# Notebook: a nanobody against the HigB toxin

The target was the endoribonuclease HigB, the RNA-cutting toxin of a bacterial toxin–antitoxin pair. The binder was a nanobody of 113 residues, numbered here sequentially along the chain. All structures and outcomes below were computed, by predicting each complex and scoring its interface; none was measured.

Target sequence: MIESFRNKALKRYWTKGDEKGLRADWRLRIKIILDAIEVAHSPEELDIIGFGFHALTGDKNGRYAITVSRNWRITFGWHNSDAIDLDLEDYHGK

Starting nanobody: QVQLQESGGGLVQPGGSLRLSCAASGTTISNRILGWYRQAPGKERELVASIVPLDFTGYAESVEGRFTISRDNVKNTLYLQMNSLKPEDTAMYYCRDRRANSWGQGTQVTVSS

The target site combined a helical face with neighboring loops. The helices supplied R29, I32, D35, A36, V39, E45 and L46; the loops supplied A40, H41, D47, I48, I49 and F51. It was therefore a greasy surface with charged residues set around it.

In the starting model, the binder's CDR1 residue I33 packed against target V39 and E45, and framework residue L47 against I49. From CDR2, V52 met I48, P53 met D35 and V39, L54 met K31 and I32, and F56 met I32 and F51. From CDR3, the side chain of R98 hydrogen-bonded to the backbone of E44 and D47 and packed on E45 and I48, while R99 hydrogen-bonded to H41 and packed on H41 and E45.

Each variant below was built on the best design so far and compared with it.

## 1. V52M and R98H

This variant carried two mutations. In CDR2, V52 had packed on target I48; in CDR3, R98 had held the backbone of E44 and D47 while lying against E45 and I48. V52M offered a longer, flexible greasy chain, and R98H a shorter ring in place of arginine.

The variant came out behind in the prediction, so the starting design stayed in place. Neither M52 nor H98 could be placed reliably in the model. The two mutations came together, and the contacts do not show which one cost more.

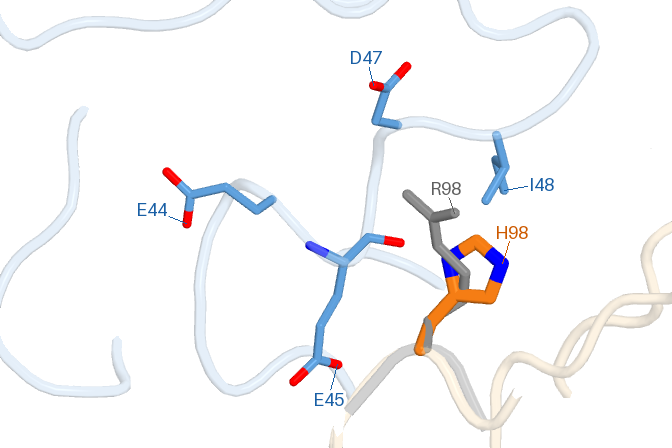
Close-up of R98H with target residues E44, E45, D47 and I48; the old side chain is gray, the new one orange and the target's residues blue. Each close-up shows one of several predicted models, with close polar atoms joined by dashes; the text counts only contacts that most of the models share.

## 2. F56S

The single mutation F56S replaced a CDR2 aromatic ring that had packed on target I32 and F51 with a small, polar side chain.

Predicted binding was reduced, and F56 was kept. The model gave no trustworthy position for S56. Serine has too little greasy surface to replace a phenylalanine between two hydrophobic residues, which probably explains the loss.

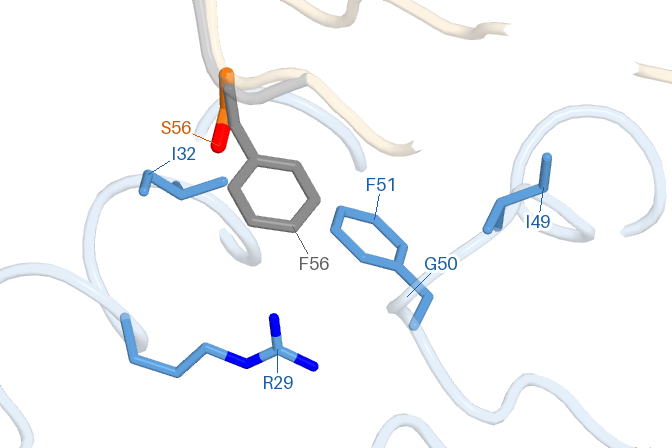
Close-up of F56S, laid onto the earlier design's pose, with target residues including I32 and F51.

## 3. V52D, P53R and R99Y

Three mutations came together. V52, on target I48, became aspartate; P53, on D35 and V39, became arginine; and R99, which hydrogen-bonded to H41 and packed on H41 and E45, became tyrosine.

The combination was expected to hurt binding, and the best design so far was unchanged. None of the three new side chains had a dependable placement. One plausible contributor is D52, which would bring a negative charge to the spot where valine had met greasy I48, but the individual effects were not separated.

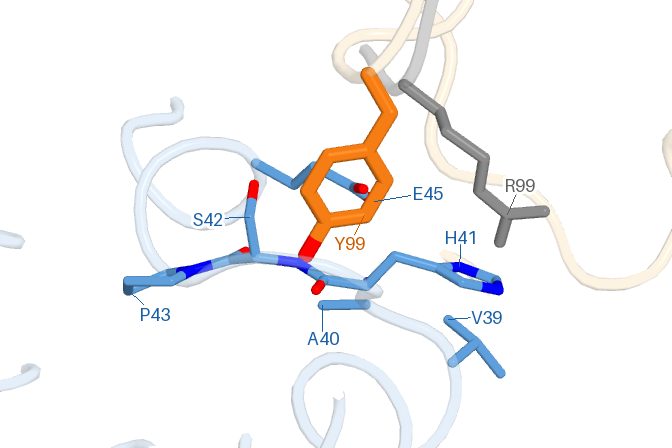
Close-up of R99Y, laid onto the earlier design's pose, with target residues including V39, H41 and E45.

## 4. I33K, V52P and R98I

I33K put a charged chain in CDR1 where isoleucine had packed on target V39 and E45. V52P changed the residue facing I48, and R98I removed the side chain that had hydrogen-bonded to the backbone of E44 and D47.

This variant, too, was predicted to diminish binding, and it was not carried forward. The model left all three replacements without a settled position. Lysine at 33 may have fitted poorly beside hydrophobic V39, although E45 nearby carries the opposite charge, so that reading is tentative.

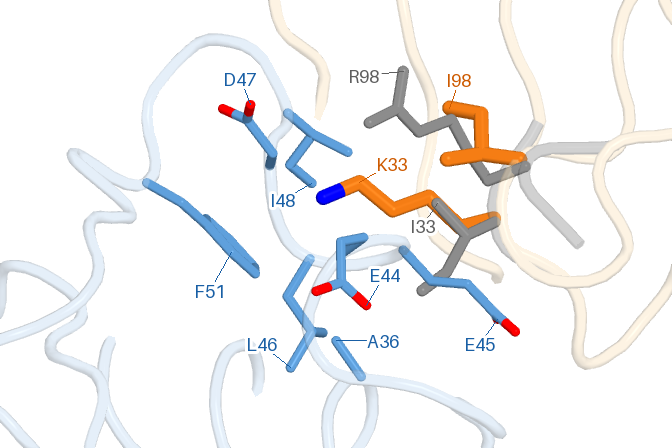
Close-up of I33K and R98I, laid onto the earlier design's pose, with target residues including E44, E45, D47 and I48.

## 5. V52I and R99T

V52I was a conservative change, adding a little greasy bulk opposite target I48. R99T was a larger one: it replaced the arginine that had bonded to H41 and packed on H41 and E45 with a short, uncharged side chain.

The pair was predicted to be damaging, to a plain rather than a drastic degree, and the starting design remained the best. Neither new residue was positioned with confidence. Loss of arginine's reach and charge is a likely factor, though I52 was never tried alone.

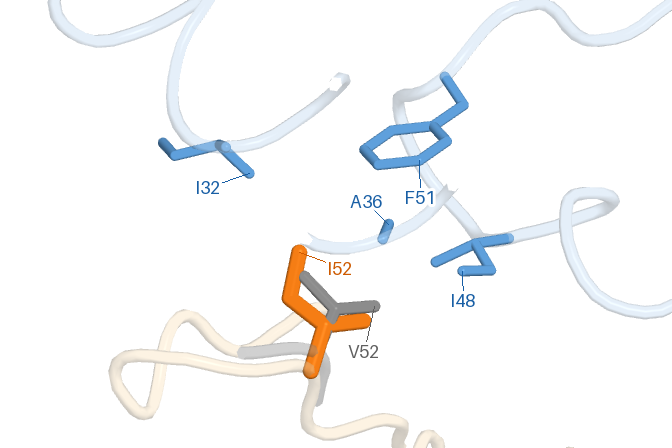
Close-up of V52I with target residues I32, A36, I48 and F51.

## 6. F56Y and R98A

F56Y kept the aromatic ring that had packed on target I32 and F51 and added a hydroxyl group. R98A cut a long charged side chain back to a methyl group, giving up the hydrogen bonds to the backbone of E44 and D47.

The variant came out far ahead in the prediction and became the best design so far, carrying Y56 and A98. Y56 still packed on I32 and F51 and now also hydrogen-bonded to R29. A98 kept only its packing on E45. The added polar contact at the edge of a greasy patch probably helped, but the share due to each mutation is unknown.

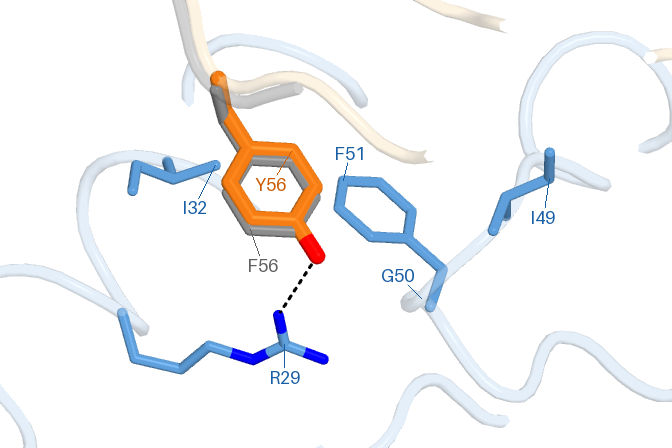
Close-up of F56Y with target residues R29, I32, I49, G50 and F51.

## 7. V52R and P53G

Two neighboring CDR2 residues changed. V52, packed on target I48, became arginine, and P53, packed on D35 and V39, became glycine, which has no side chain to pack with.

Predicted binding fell far below that of the best design so far, which was retained. Neither R52 nor G53 had a credible modelled pose. A charged arginine in place of valine beside I48 may be part of the reason; the effect of G53 cannot be separated from it.

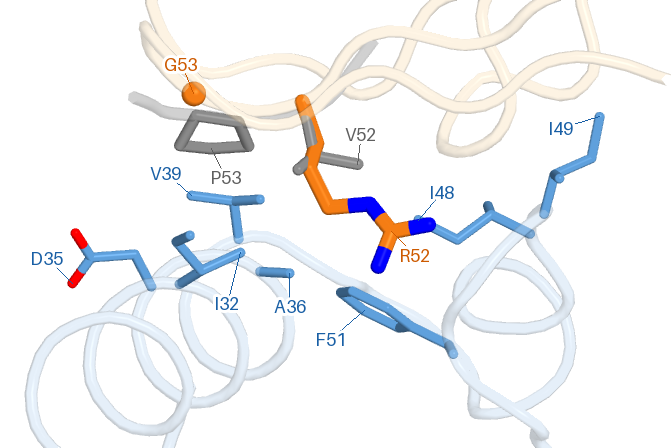
Close-up of V52R and P53G, laid onto the earlier design's pose, with target residues including D35, V39 and I48.

## 8. I33F

Here I33F stood alone. In the current best design, I33 packed on target V39; phenylalanine is also greasy, but larger and flat.

On its own in this background, the mutation was predicted to be strongly damaging, and I33 stayed. The model could not settle F33 against the target. The extra size may not have fitted the space available in this design.

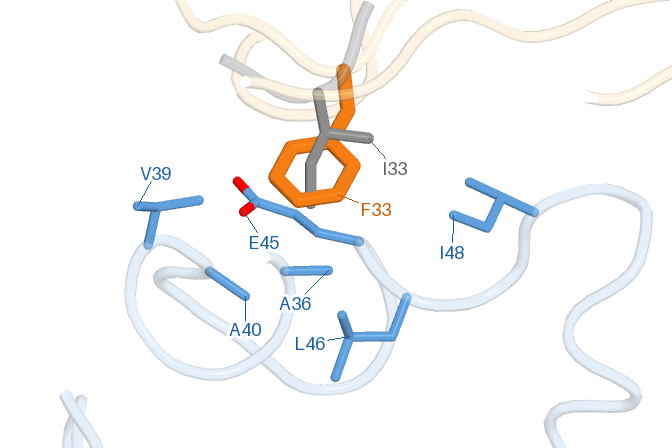
Close-up of I33F with target residues including A36, V39, E45 and L46.

## 9. Y59S

Y59, late in CDR2, made only a glancing contact with target I49. Y59S exchanged its large aromatic side chain for a small polar one.

The variant came out ahead, and S59 joined Y56 and A98 in the best design so far. S59 touched I49 as lightly as tyrosine had. The contacts therefore do not explain the predicted gain, though as a single mutation it can be credited to this position.

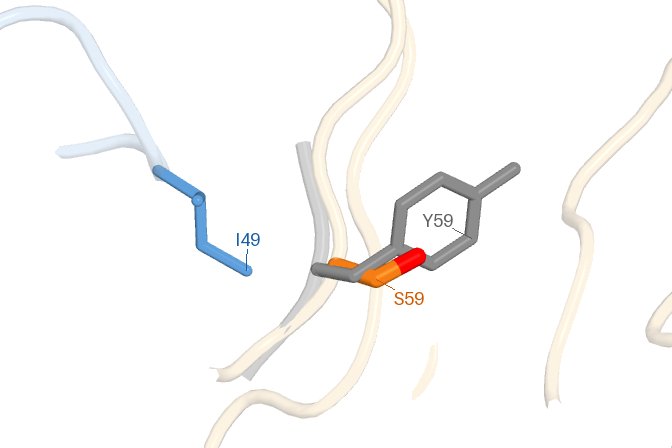
Close-up of Y59S with target residue I49.

## 10. N31S, P53L and R99Y

By this point R99 was doing more in the model: its side chain hydrogen-bonded to the backbone of target V39 and to H41, packed on H41 and E45, and formed a salt bridge with E45. R99Y replaced it. Alongside it came P53L, where proline had packed on D35, A36 and V39, and N31S in CDR1, where asparagine had grazed V39.

The three together were expected to hurt binding badly, and the best design so far stood. No new side chain was confidently placed. Tyrosine cannot form arginine's salt bridge, a probable part of the loss.

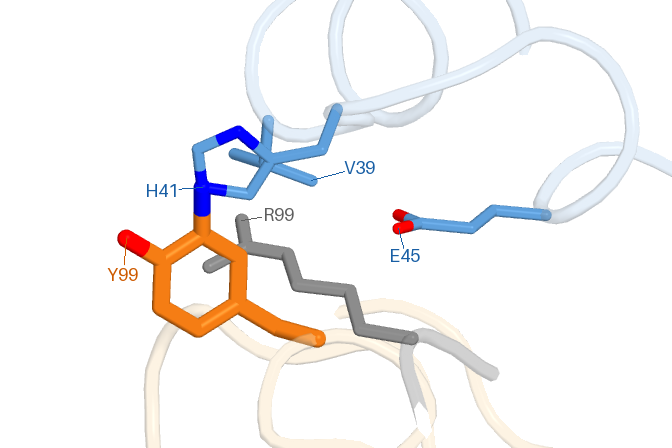
Close-up of R99Y with target residues V39, H41 and E45.

## 11. I33F

The I33F mutation was now tested with S59 present. The outgoing isoleucine packed on target V39 and E45.

Predicted binding was again much reduced, and I33 was kept. F33 still lacked a reliable pose, so the change at position 59 had not made room for it, or at least not visibly. Its larger ring remains the simplest suspect.

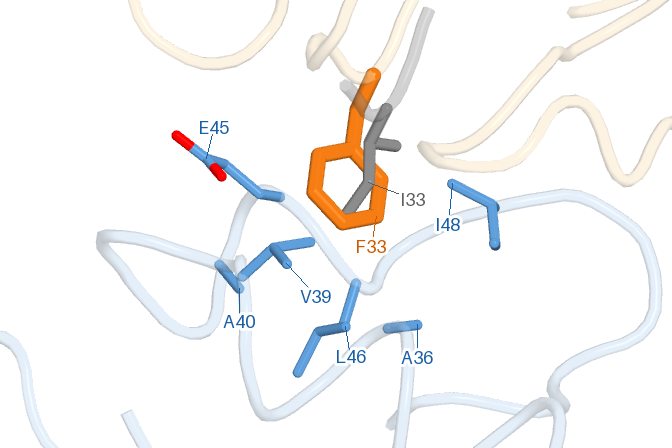
Close-up of I33F with target residues including V39, A40, E45 and L46.

## 12. L54A and R99G

L54A shortened a CDR2 side chain that packed on target K31. R99G removed the whole arginine side chain, with its hydrogen bonds to H41 and the V39 backbone and its salt bridge to E45.

The variant fell behind, plainly but not dramatically, and was set aside. A54 only grazed K31, and G99 only brushed H41 and E45. Losing the charged and polar contacts of R99 likely mattered, while the cost of L54A was not isolated.

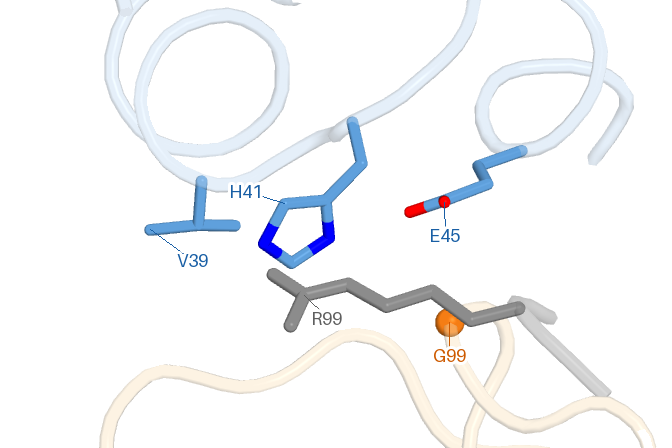
Close-up of R99G with target residues V39, H41 and E45.

## 13. S50I, V52W and L54Y

Three CDR2 positions gained bulk. S50 lightly touched target I48 and I49 and became isoleucine; V52 packed on I48 and became tryptophan; L54 packed on K31 and became tyrosine.

The combination was predicted to diminish binding severely, leaving the best design so far as it was. I50, W52 and Y54 all lacked a convincing placement. So much added volume in one short loop may have crowded the interface.

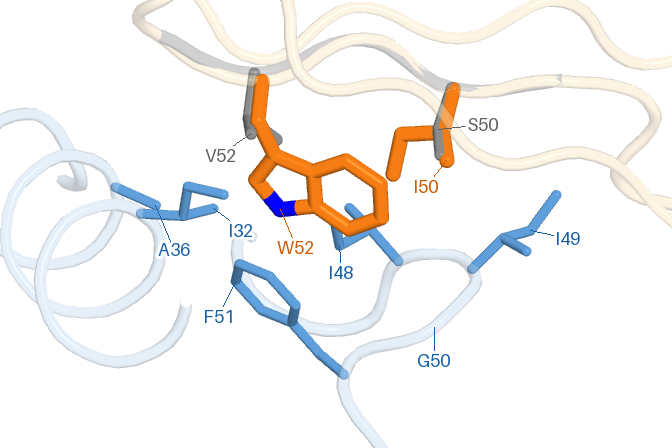
Close-up of V52W and S50I, laid onto the earlier design's pose, with target residues including I48 and I49.

## 14. I33F, L54E and S59Y

I33F appeared with two companions. I33 packed on target V39 and E45, L54 on K31, and S59 barely met I49. L54E introduced a negative charge, and S59Y restored the tyrosine of the starting design.

This variant came out far behind in the prediction, and none of its mutations was kept. The model could not fix F33, E54 or Y59 in place. Glutamate might have been expected to suit positively charged K31, so the contacts give no clear account of the result.

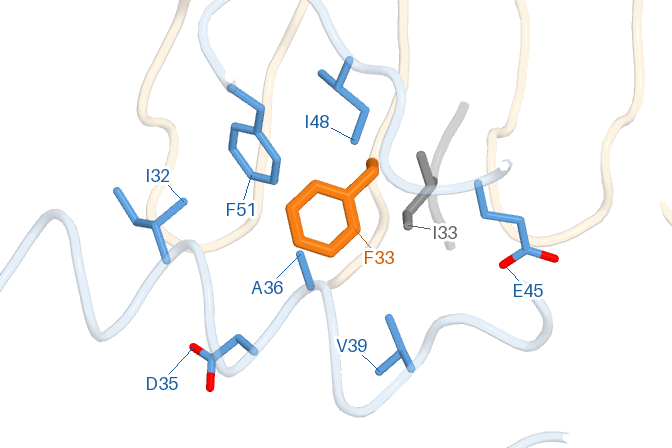
Close-up of I33F with target residues including D35, V39, E45 and I48.

## 15. I33F, V52T and L54K

The same I33F mutation came with a different pair. I33 packed on target V39 and E45; V52 packed on I48 and became the similarly sized but more polar threonine; L54 packed on K31 and became positively charged lysine.

This time the variant was predicted to boost binding, and all three mutations entered the best design so far. F33 packed on A36, V39, A40, E45 and L46, a wider footprint than isoleucine's. T52 only skimmed I48, K54 packed on oppositely charged D35, and P53 lost its own contact with D35. The broader greasy contact of F33 probably contributed, but only in this company; which partner mattered is unresolved.

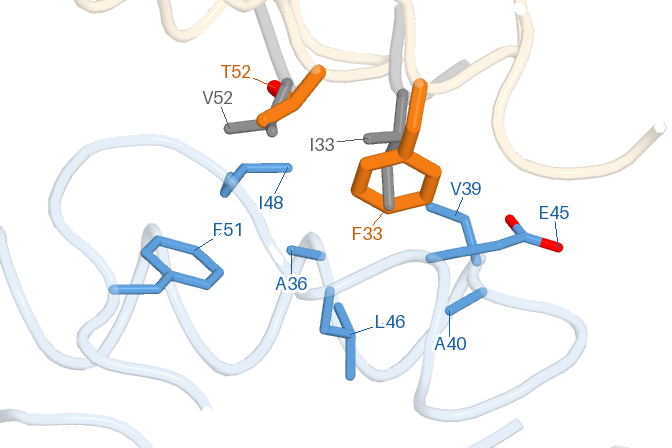
Close-up of I33F and V52T with target residues including A36, V39, A40, E45 and L46.

## 16. F33Y, G58R and S59R

F33Y added a hydroxyl to the ring packed on target A36, V39, A40, E45 and L46. G58R and S59R put two long, positively charged side chains where small residues had barely touched I49.

Predicted binding was much reduced, and the best design so far was unchanged. The binder had moved to a different pose. Y33 packed on W14, D35, E38 and V39 and hydrogen-bonded to D35; R58 packed on Y13, W14 and G17 and hydrogen-bonded to the backbone of W14; R59 had no steady contact. Two bulky arginines may have displaced the original arrangement, and the new contacts did not compensate.

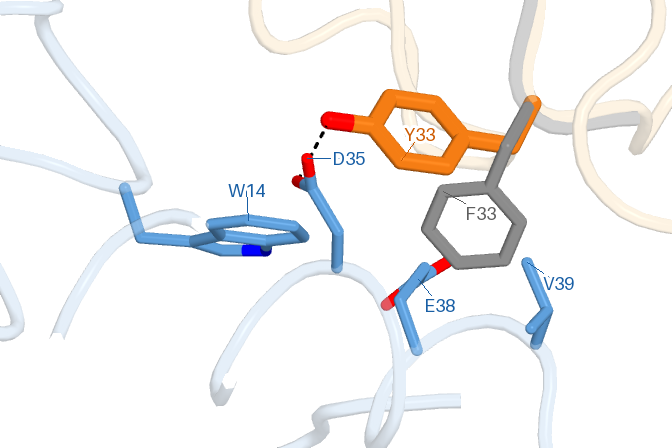
Close-up of F33Y, with the old binder laid onto the new pose, showing target residues W14, D35, E38 and V39.

## 17. P53W and R99I

P53W put a large aromatic side chain where proline packed on target V39. R99I replaced the arginine that bonded to H41 and the V39 backbone and paired with E45 by a greasy side chain of moderate size.

The pair was predicted to be highly damaging and was dropped. Neither W53 nor I99 was reliably posed. Isoleucine cannot offer a charge to E45, a likely contributor, though W53 may also have done harm.

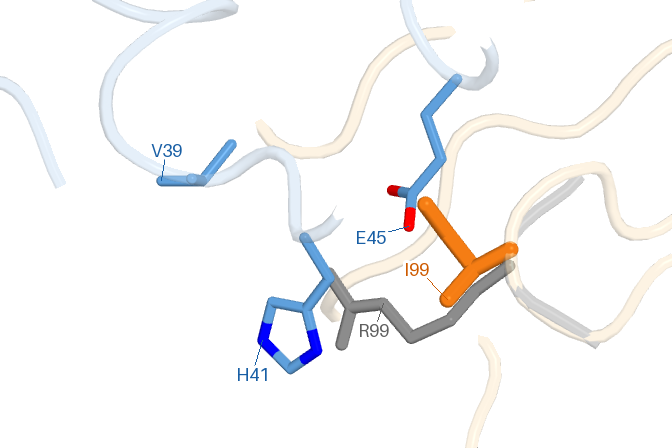
Close-up of R99I, laid onto the earlier design's pose, with target residues V39, H41 and E45.

## 18. G58D

G58D was a single mutation in CDR2. Glycine, with no side chain, had only lightly touched target I49; aspartate brought both bulk and a negative charge.

The prediction placed this variant far behind, and G58 remained. D58 had no well-defined position. A charged side chain beside hydrophobic I49 is a poor match, which may account for the size of the loss.

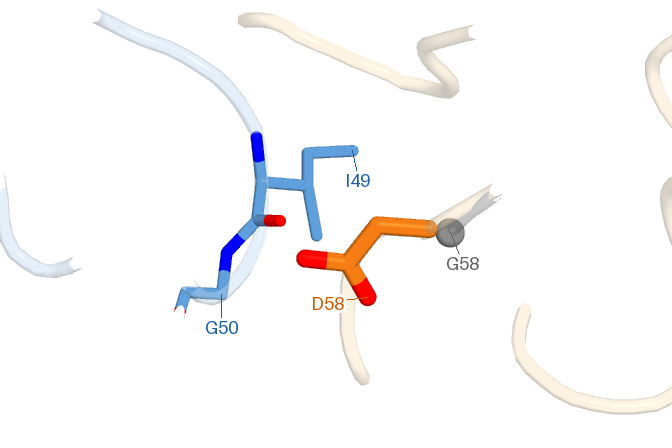
Close-up of G58D, laid onto the earlier design's pose, with target residues I49 and G50.

## 19. F33Y, Y56W and R99H

Three contact residues changed at once. F33, packed on target A36, V39, A40, E45 and L46, became tyrosine. Y56, packed on I32 and F51, became tryptophan. R99, bonded to H41 and the V39 backbone and paired with E45, became histidine.

The variant was expected to bind far less well, and the best design so far kept its place. All three new rings were left without a confident pose. Histidine is shorter than arginine and often uncharged, so a weakened link to E45 is one possible cause among three.

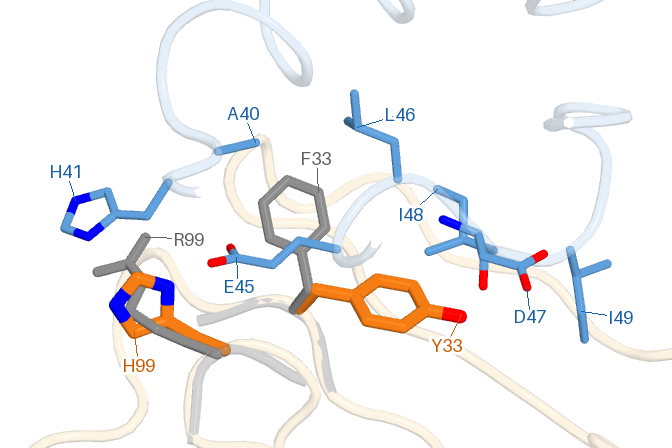
Close-up of F33Y and R99H, laid onto the earlier design's pose, with target residues including H41, E45 and L46.

## The best design

The overall best was the design from variant 15. It differed from the start by I33F, V52T, L54K, F56Y, Y59S and R98A, and its predicted binding was far better than the starting nanobody's.

Final nanobody: QVQLQESGGGLVQPGGSLRLSCAASGTTISNRFLGWYRQAPGKERELVASITPKDYTGSAESVEGRFTISRDNVKNTLYLQMNSLKPEDTAMYYCRDARANSWGQGTQVTVSS

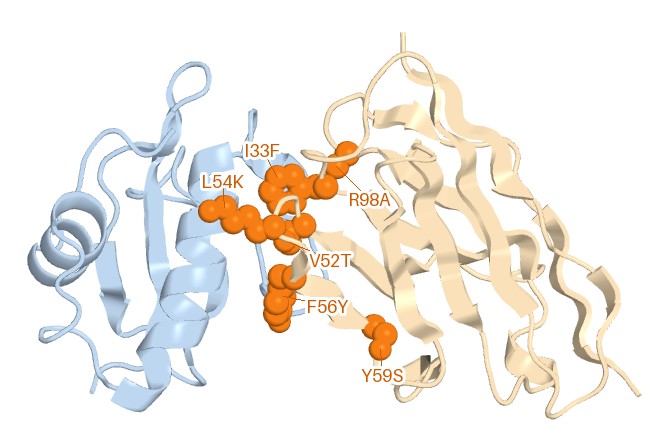
The whole final complex, with the target pale blue, the binder pale orange and the side chains that differ from the start shown as orange spheres.

## What this target wants from a binder

The predictions favor a binder that covers the greasy patch with well-fitted hydrophobic and aromatic side chains and answers the charges around it at a few chosen points.

Position 99 looked best as arginine, which in the final model reached H41, E45 and the backbone of V39. Tyrosine, threonine, glycine, isoleucine and histidine all accompanied losses, though always alongside other mutations. Position 98 did not need its original arginine: alanine sat in a much improved design, while histidine and isoleucine appeared only in weaker ones.

Position 56 favored an aromatic ring on I32 and F51. Tyrosine, which also reached R29, arrived with a large gain; serine alone was worse, and tryptophan failed in company. Position 33 favored a greasy side chain against V39 and E45. Phenylalanine covered more surface, but it paid off only alongside T52 and K54, so it is best treated as dependent on its surroundings. Lysine and tyrosine there came with losses.

In CDR2, proline at 53 was never improved upon. Position 52 accepted valine or threonine, and position 54 leucine or, in the final combination, lysine beside D35. Positions 58 and 59 favored small residues: aspartate at 58 was clearly harmful by itself, and serine at 59 was better than tyrosine by itself. Serine at 50 is also worth keeping, since in the final model it packed on I48 and hydrogen-bonded to the backbone of I49.

What to avoid, on these predictions, is charge or bulk at 58 and 59, loss of the ring at 56, and loss of the arginine at 99. More contacts were not enough by themselves, as the shifted pose of variant 16 showed. Many mutations were tried only in groups, so their separate effects remain open, and whether any of these designs binds HigB is still unknown.